The starting design was an antibody Fv that sat against a mostly helical surface of its target, a tail assembly chaperone, using the three loops of its heavy chain.

Target sequence: MSDSDINEMVGSLFKELLDSVRVPEPLEVAPGLVVSNPTKKQANELMKATTEEDAQRIIFGDQFDRAMDLFDPQPIQVWNAFMEKYNEHFFRK

Starting design: VH: QVQLVQSGAEVKKPGASVKVSCKASGYLFFSLYTHWVRQAPGQGLEWMGYISRYTGKTKYNEKFKGKATMTSDTSASTAYMELSSLRSDDTAVYYCAREEGLDSPAFGYWGQGTTVTVSS VL: DIVMTQSPSTLSASVGDRVTITCKASQSIDDDLAWYQQKPGKAPKLLISDATTLQSGVPSRFSGSGSGTEFTLTISSLQPDDFATYFCQQYDSTPLTFGQGTKLEIK

Computed backbone of the complex, before any changes:
């Protein structure tokens, strides 16, 4: 939905919710690699994911290959620490 | 979805140890921690601690420090809890539970329970 | 440690009754409260999270209310399947703690 489409909704309940709801800040994994707060669609897709790779693709979207290029040569503990941080940052109080 | 299957019932003598397993089948992204909960016969529920499935980070209820040791094997999707120096008052059903994760850390998934009986 | 006190400890009721179970926290836990149902020989089942959020697959006759230190679980029209023990549980801080339970019995 573009900014122009959002402006057409001025005065609606949807626009009021959009302006008032606060969400966690985007998570900057590395310069130019930023993971945004999950959309409703992404959260639903994560709920239905059947593998860790499916979840990773949902998290990073079109940044998936770049994210894997970054993490794949690193110790597995670095990846595990990121996944715990992602989960705690977006889905825990 | 996720199912938690625990190891079978155990009968032990005082002073022995027991290791209970909790295997997760299926996948749930939002389930970060595996918790352990005990229920003595005819009693309520007591939280024992948790372990992270990603890092193995643990948090213990102080009541069970030195009694319980939690570990995990991520490659087998299995969490373990070992109880040491067993006494008759360790007789209980031990549950593993996993957080729902999406809206709250409430326990949305429970194993069937493992009965540990300590008797001489 | 946050002490969770349920009342009553035992409740006798008939099918069709409206029943209310109360849970009191020893300090504010905001809305960090869950309700569980447990039948003999079975694991607990999550009914309500965050004090008021009904879990998927749980009948709409169950509802939760409250915040801070006082919480209630209400069953609007008791069914035969609802005779069980009910526990509240706080997850505001560790150690996580449960109420002592409320046994709901057939009258």
């Amino acid at each position: 939905m573009s900014d122009s489409d959002i402006n057409e909704m001025v005065g609606s309940l949807f626009k009021e919710l959009l302006d008032s709801v606060r969400v966690p800040e985007p998570l900057e994994v590395a310069p130019g690699l930023v993971v945004s707060n999950p959309t409703k669609k992404q959260a639903n897709e994560l709920m239905k994911a059947t593998t860790e790779e499916d979840a990773q693709r949902i998290i990073f979207g079109d940044q998936f290959d770049r994210a894997m290029d970054l993490f794949d040569p690193q110790p597995i503990q670095v990846w595990n620490a990121f996944m715990e941080k992602y989960n705690e940052h977006f889905f825990r109080k | 979805q996720v199912q938690l299957v625990q190891s079978g019932a155990e009968v032990k003598k005082p002073g022995a140890s027991v290791k209970v397993s909790c295997k997760a089948s299926g996948y749930l992204f939002f389930s970060l921690y595996t918790h352990w909960v005990r229920q003595a016969p005819g009693q309520g529920l007591e939280w024992m601690g948790y372990i992270s499935r990603y890092t193995g980070k643990t948090k213990y209820n102080e009541k069970f420090k030195g009694k319980a040791t939690m570990t995990s094997d991520t490659s087998a999707s299995t969490a373990y809890m070992e109880l040491s120096s067993l006494r008759s008052d360790d007789t209980a059903v031990y549950y593993c539970a996993r957080e729902e994760g999406l809206d709250s850390p409430a326990f949305g998934y429970w194993g069937q329970g493992t009965t540990v009986t300590v008797s001489s | 440690d946050i002490v969770m006190t349920q009342s009553p400890s035992t409740l006798s009721a008939s099918v069709g009754d409206r029943v209310t179970i109360t849970c009191k926290a020893s300090q504010s836990i905001d809305d960090d409260l869950a309700w569980y149902q447990q039948k003999p020989g079975k694991a607990p089942k999550l009914l309500i999270s965050d004090a008021t959020t009904l879990q998927s697959g749980v009948p709409s006759r169950f509802s939760g209310s409250g915040s801070g230190t006082e919480f209630t679980l209400t069953i609007s029209s008791l069914q035969p399947d609802d005779f069980a023990t009910y526990f509240c549980q706080q997850y505001d801080s560790t150690p996580l703690t449960f109420g002592q339970g409320t046994k709901l019995e057939i009258k």

Binder residues are marked HC (heavy chain) or LC (light chain), and numbering is sequential along each chain. All structures and binding effects described here were computed, not measured, and however plausible, they remain predictions.

In CDR-H1, HC Y27 lay against target A49 through E52 and A55, hydrogen bonding to E52. HC F29 and F30 covered a hydrophobic patch that included target L46, M47, I59, M83 and F91. In CDR-H2, HC S52, T55 and K57 converged on target E84, with HC Y54 packed alongside. From CDR-H3, HC E99 formed a salt bridge with target R92, and HC L102 rested on target M47 and F91. This design was the first incumbent, the running best on which each mutant was built and against which it was judged.

## Mutant 1

HC Y27R with HC L32K ranked far worse than the incumbent. Arginine replaced the ring lying along target A49 through E52, while lysine put a charge where leucine had grazed target E84, N87, E88 and R92. The mutant could not be placed reliably, so lost aromatic packing is only a possible explanation.

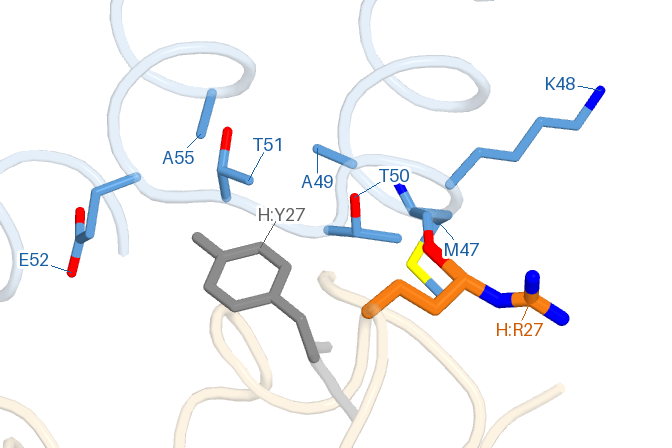
HC Y27R beside target M47 through E52 and A55, with the old side chain gray, the new one orange and target residues blue. These views use one predicted model apiece and draw its polar contacts as dashes; the text goes by what most predictions agree on, which may be fewer bonds.

## Mutant 2

Combining HC Y27L and R53D gave a large predicted loss. Leucine kept HC position 27 hydrophobic but offered neither a flat ring nor a hydroxyl. HC R53 had only brushed target E52, yet an aspartate there might repel that glutamate. No dependable structure emerged to distinguish these effects.

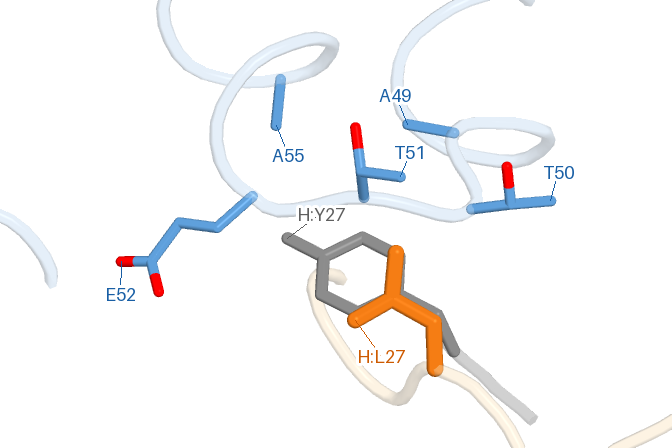
HC Y27L beside target A49 through E52 and A55.

## Mutant 3

HC Y27H and Y54T were predicted to diminish binding greatly. Both tyrosines had hydrogen bonded to target E52, and HC Y54 had also lain against target N80, M83 and E84. The smaller replacements probably covered less of both surfaces, although their placement was uncertain.

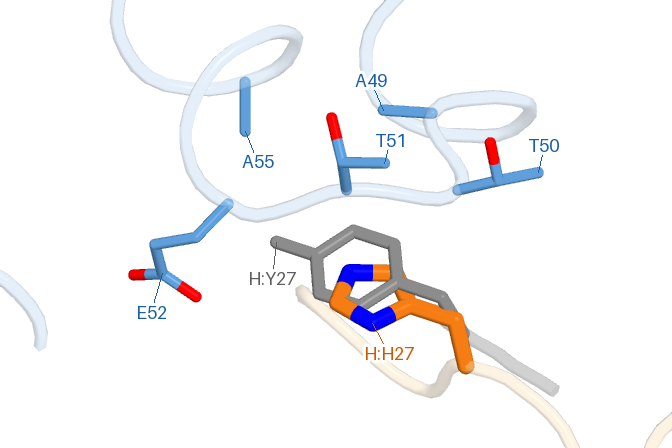
HC Y27H near target A49 through E52 and A55.

## Mutant 4

The mutant carrying HC F30Y and K57R ranked worse. Arginine preserved the charge that had paired with target E84 and E88, whereas tyrosine brought a hydroxyl to a ring nestled among target L46, M47 and F91. Burying a polar group without a partner is costly and may explain the result, but the modelled complex was too uncertain to show this.

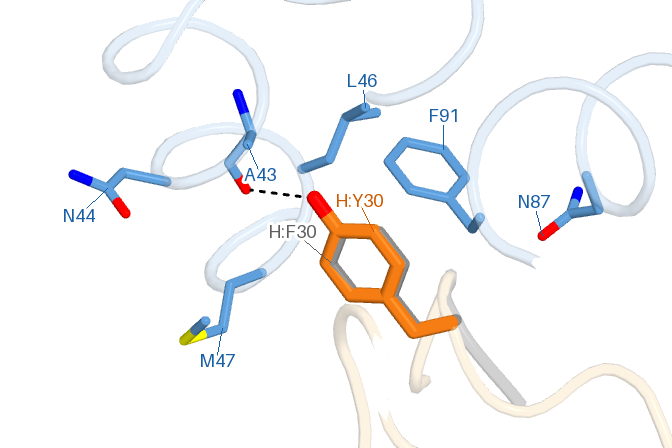
HC F30Y among target residues including L46, M47 and F91.

## Mutant 5

A large predicted loss followed HC Y27V and Y54E. Two packing rings disappeared, and the new glutamate occupied a position near target E52 and E84. Reduced packing and charge repulsion are both reasonable inferences, though the new contacts could not be established.

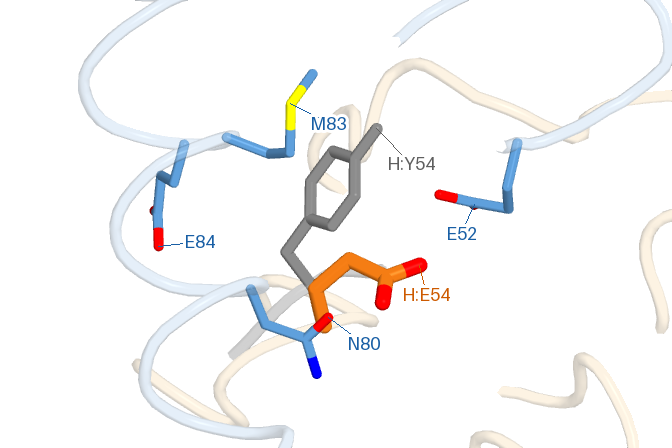
HC Y54E with target E52, N80, M83 and E84.

## Mutant 6

HC L32P with HC K57R ranked about level with the incumbent and was not kept. Arginine reproduced lysine's salt bridges to target E84 and E88. Proline retained only a glancing contact with target N87, but the leucine had itself touched the target lightly, so little seemed to be sacrificed.

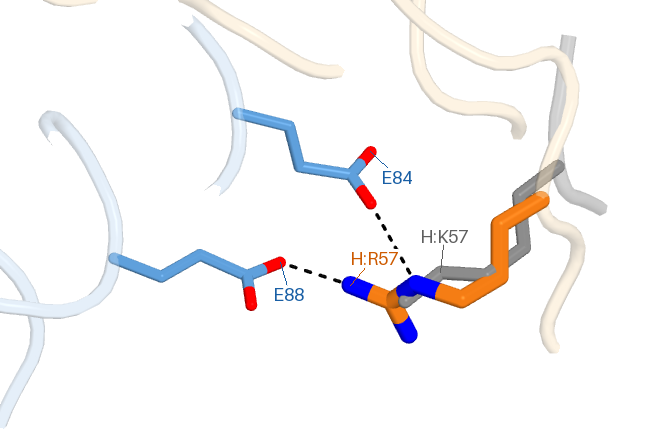
HC K57R opposite target E84 and E88.

## Mutant 7

HC Y33R and L102F were predicted to diminish binding. HC Y33 had hydrogen bonded to target E88 and leaned on target R92, which an arginine might repel. Phenylalanine may also have been too bulky for leucine's place beside target M47 and F91. Without a trustworthy model of the complex, neither idea could be checked.

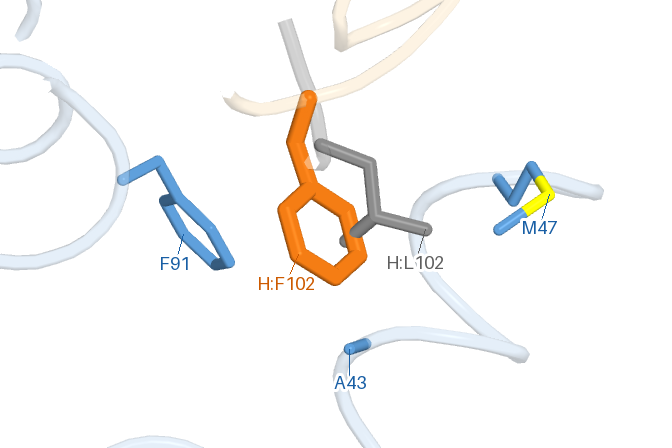
HC L102F near target A43, M47 and F91.

## Mutant 8

HC K57R and P105Y brought a predicted gain, and this mutant became the incumbent. Arginine again bridged target E84 and E88. Where proline had made no steady contact, HC Y105 lay against target R92 and hydrogen bonded to the backbone of target F91. An aromatic face suits the long, flat-ended arginine side chain, so the added contact plausibly helped, although neither substitution was tested alone.

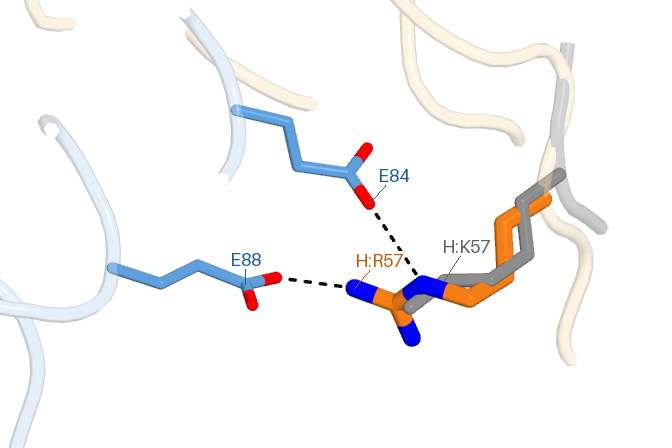
HC K57R with target E84 and E88.

## Mutant 9

Against the new incumbent, HC Y54M and T55K ranked far worse. Flexible methionine replaced the ring on target N80, M83 and E84, and lysine replaced a threonine hydrogen bonded to target E84. No reliable arrangement was found, but the result suggests that a complementary charge could not make up for a close fit.

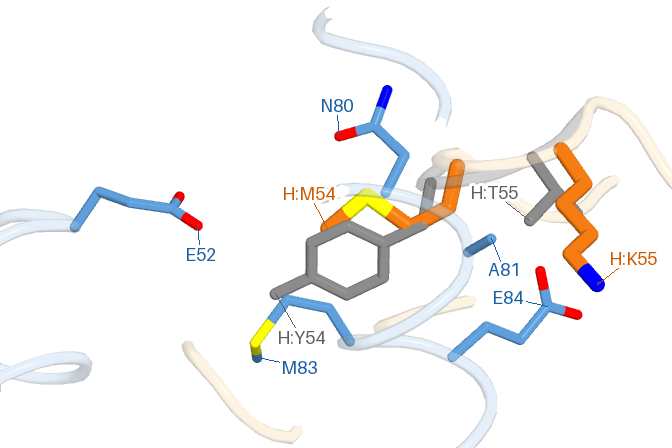
HC Y54M and T55K near target E52, N80, A81, M83 and E84.

## Mutant 10

HC L102P with LC S93D was predicted to boost binding, and both substitutions were carried forward. Proline rested on target F91 as leucine had, while LC position 93 made no steady contact before or after. Elsewhere, HC L32 lost its packing against target E88. These contacts do not explain the gain, though proline may have stiffened CDR-H3 in a useful shape.

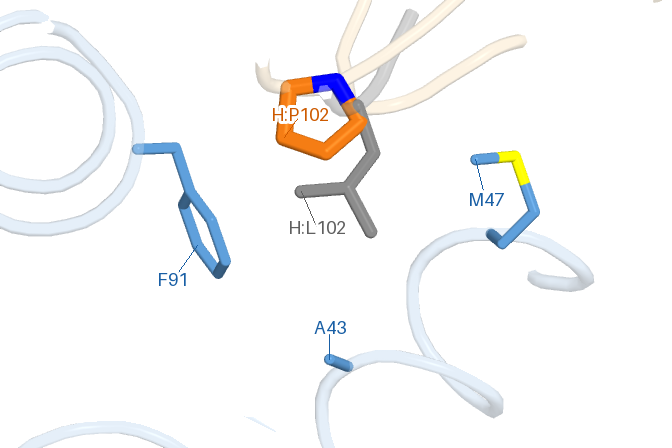
HC L102P beside target A43, M47 and F91.

## Mutant 11

HC T55N and S104E produced a large predicted loss. Asparagine might not reproduce threonine's hydrogen bond and packing with target E84. HC S104 had only skimmed target R92, and offering that arginine an acidic partner did not rescue the mutant, whose bound position remained unresolved.

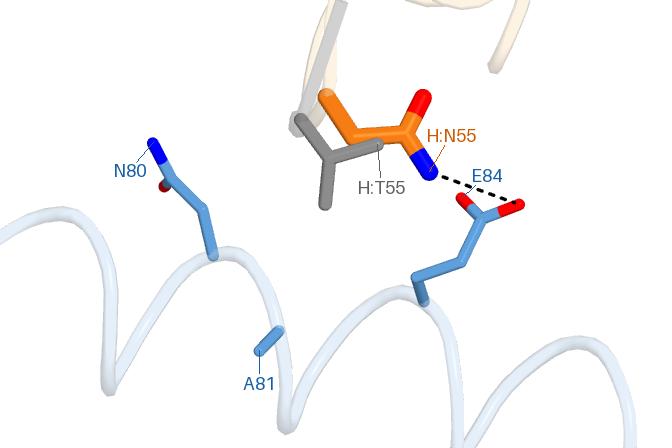
HC T55N near target N80, A81 and E84.

## Mutant 12

HC S31G with HC D103Y ranked better and became the incumbent. Aspartate had grazed target F91, R92 and K93, whereas tyrosine packed against F91, a natural partner for an aromatic ring. HC position 31 had no steady contact in either form.

The surrounding interface also shifted. HC Y105 gained hydrogen bonds to the backbone of target F91 and K93, and HC L32 settled against target E84, while HC F29 and F30 lost backbone hydrogen bonds to target N87 and R92, respectively. Both the new ring and glycine's flexibility could have contributed.

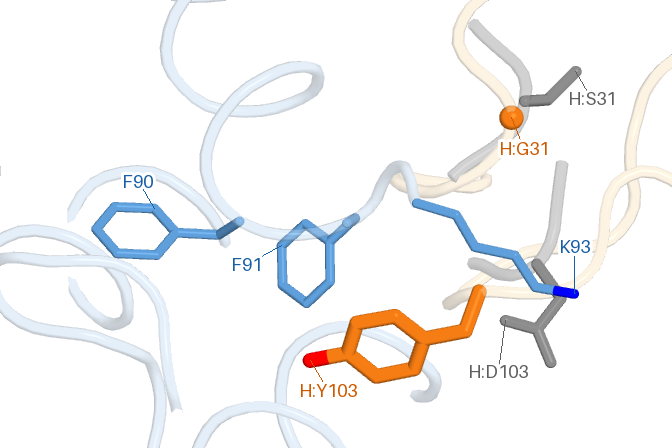
HC D103Y and S31G, shown with target F90, F91 and K93.

## Mutant 13

HC R57K and Y103L left predicted binding essentially unchanged, so the incumbent stayed. Lysine kept the salt bridge to target E84 but not to E88, and leucine lost tyrosine's contact with target F91. The level result is not explained by these losses, and it cautions against crediting the preceding gain to HC Y103 alone.

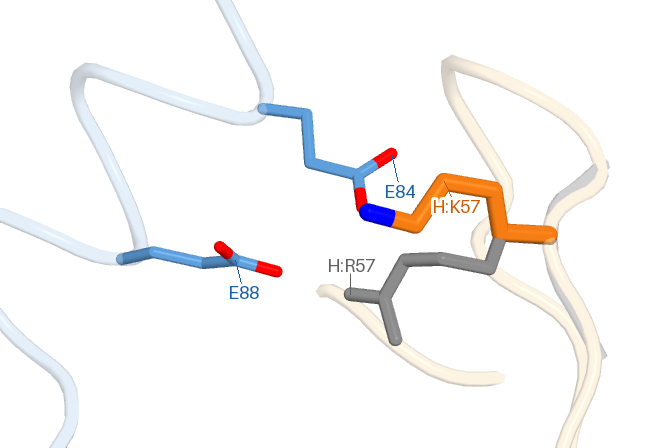
HC R57K opposite target E84 and E88.

## Mutant 14

HC Y27F with HC Y54F ranked about the same and was not adopted. HC F27 retained tyrosine's packing without the hydrogen bond to target E52. HC F54 stayed on target M83 and E84, giving up N80 and reaching N87. Set beside the large predicted losses whenever other residues replaced these tyrosines, this suggests that the rings mattered more than the hydroxyls.

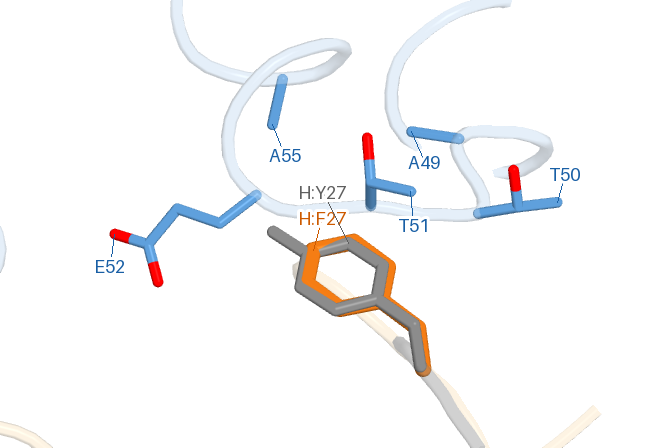
HC Y27F beside target A49 through E52 and A55.

## Mutant 15

HC S52F and Y103I were predicted to diminish binding sharply. The small serine had hydrogen bonded to target E84, which phenylalanine could not do, and the ring may have crowded that helix. Isoleucine removed the ring on target F91, but leucine had been tolerated there, making HC S52F the likelier cause. The mutant's geometry was too uncertain to confirm this.

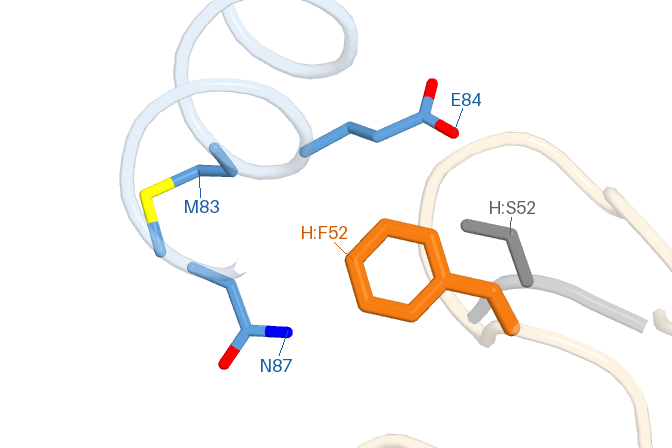
HC S52F near target M83, E84 and N87.

## Mutant 16

With HC L32K and E99D, the design ranked far worse. HC L32 by now packed against target E84, N87 and E88, and lysine may have fitted poorly despite the nearby acids. Aspartate kept the charge of HC E99 but, being shorter, might not reach target R92. No credible placement was available to settle either point.

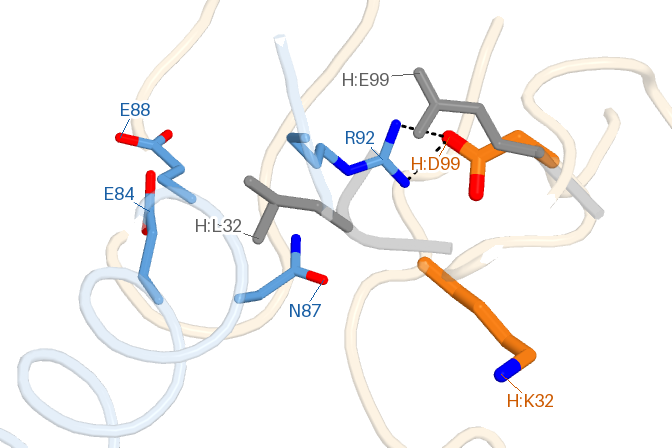
HC L32K and E99D with target E84, N87, E88 and R92.

## Mutant 17

HC F29Y and Y105F gave neither a clear predicted gain nor a loss, and the incumbent was retained. HC Y29 stayed on target L46, A55, I59 and M83, trading contact with Y86 and F91 for packing and a hydrogen bond with N87. HC F105 lost the hydrogen bonds to the target backbone but lay against target F91, R92 and K93. Both swaps may have been tolerated, or their effects may have cancelled.

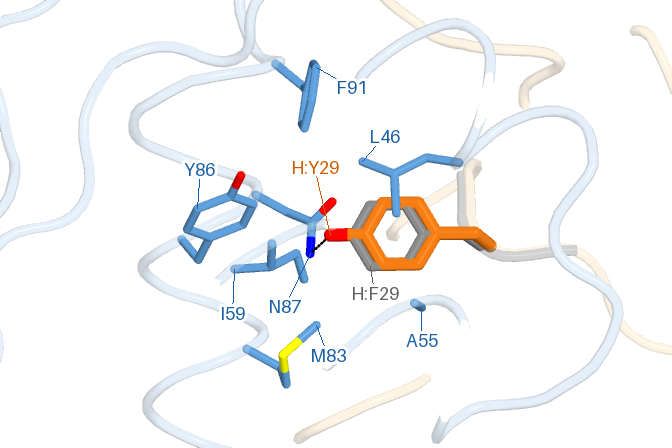
HC F29Y among target L46, A55, I59, M83, Y86, N87 and F91.

## The final design

The best design was mutant 12, which carried HC S31G, K57R, L102P, D103Y and P105Y together with LC S93D. It ranked far better than the start, and its interface was predicted with moderate confidence. In that model, the unchanged LC D31 and D32 also formed salt bridges with target K93.

Final design: VH: QVQLVQSGAEVKKPGASVKVSCKASGYLFFGLYTHWVRQAPGQGLEWMGYISRYTGRTKYNEKFKGKATMTSDTSASTAYMELSSLRSDDTAVYYCAREEGPYSYAFGYWGQGTTVTVSS VL: DIVMTQSPSTLSASVGDRVTITCKASQSIDDDLAWYQQKPGKAPKLLISDATTLQSGVPSRFSGSGSGTEFTLTISSLQPDDFATYFCQQYDDTPLTFGQGTKLEIK

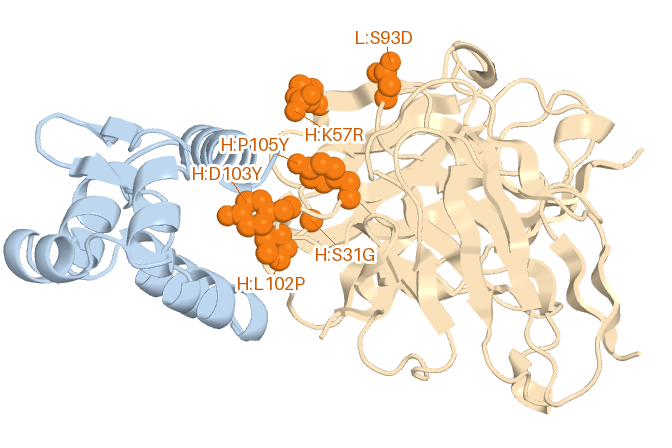
The final complex, with the target pale blue, the binder pale orange and side chains that differ from the start as orange spheres.

## What the target wants from a binder

The predictions favor six-membered aromatic rings at HC 27, 29 and 54, where tyrosine and phenylalanine both served, and retaining phenylalanine at HC 30 against target L46, M47 and F91. Around target E84 and E88, they favor small hydroxyl-bearing residues at HC 52 and 55, an uncharged residue at HC 32, and lysine or arginine at HC 57. The target's tail, F91 through K93, was best met by an aromatic at HC 105, glutamate at HC 99 and aspartates at LC 31 and 32. Every predicted gain included a CDR-H3 substitution facing that tail.

Because substitutions came in pairs, the warnings are inferences. The predictions argue against giving up the tyrosine or phenylalanine ring at HC 27 or 54, adding bulk at HC 52, replacing HC T55 or shortening HC E99. They also discourage adding a charge at HC 32, 33, 55 or 104 merely because an opposite charge lies nearby on the target.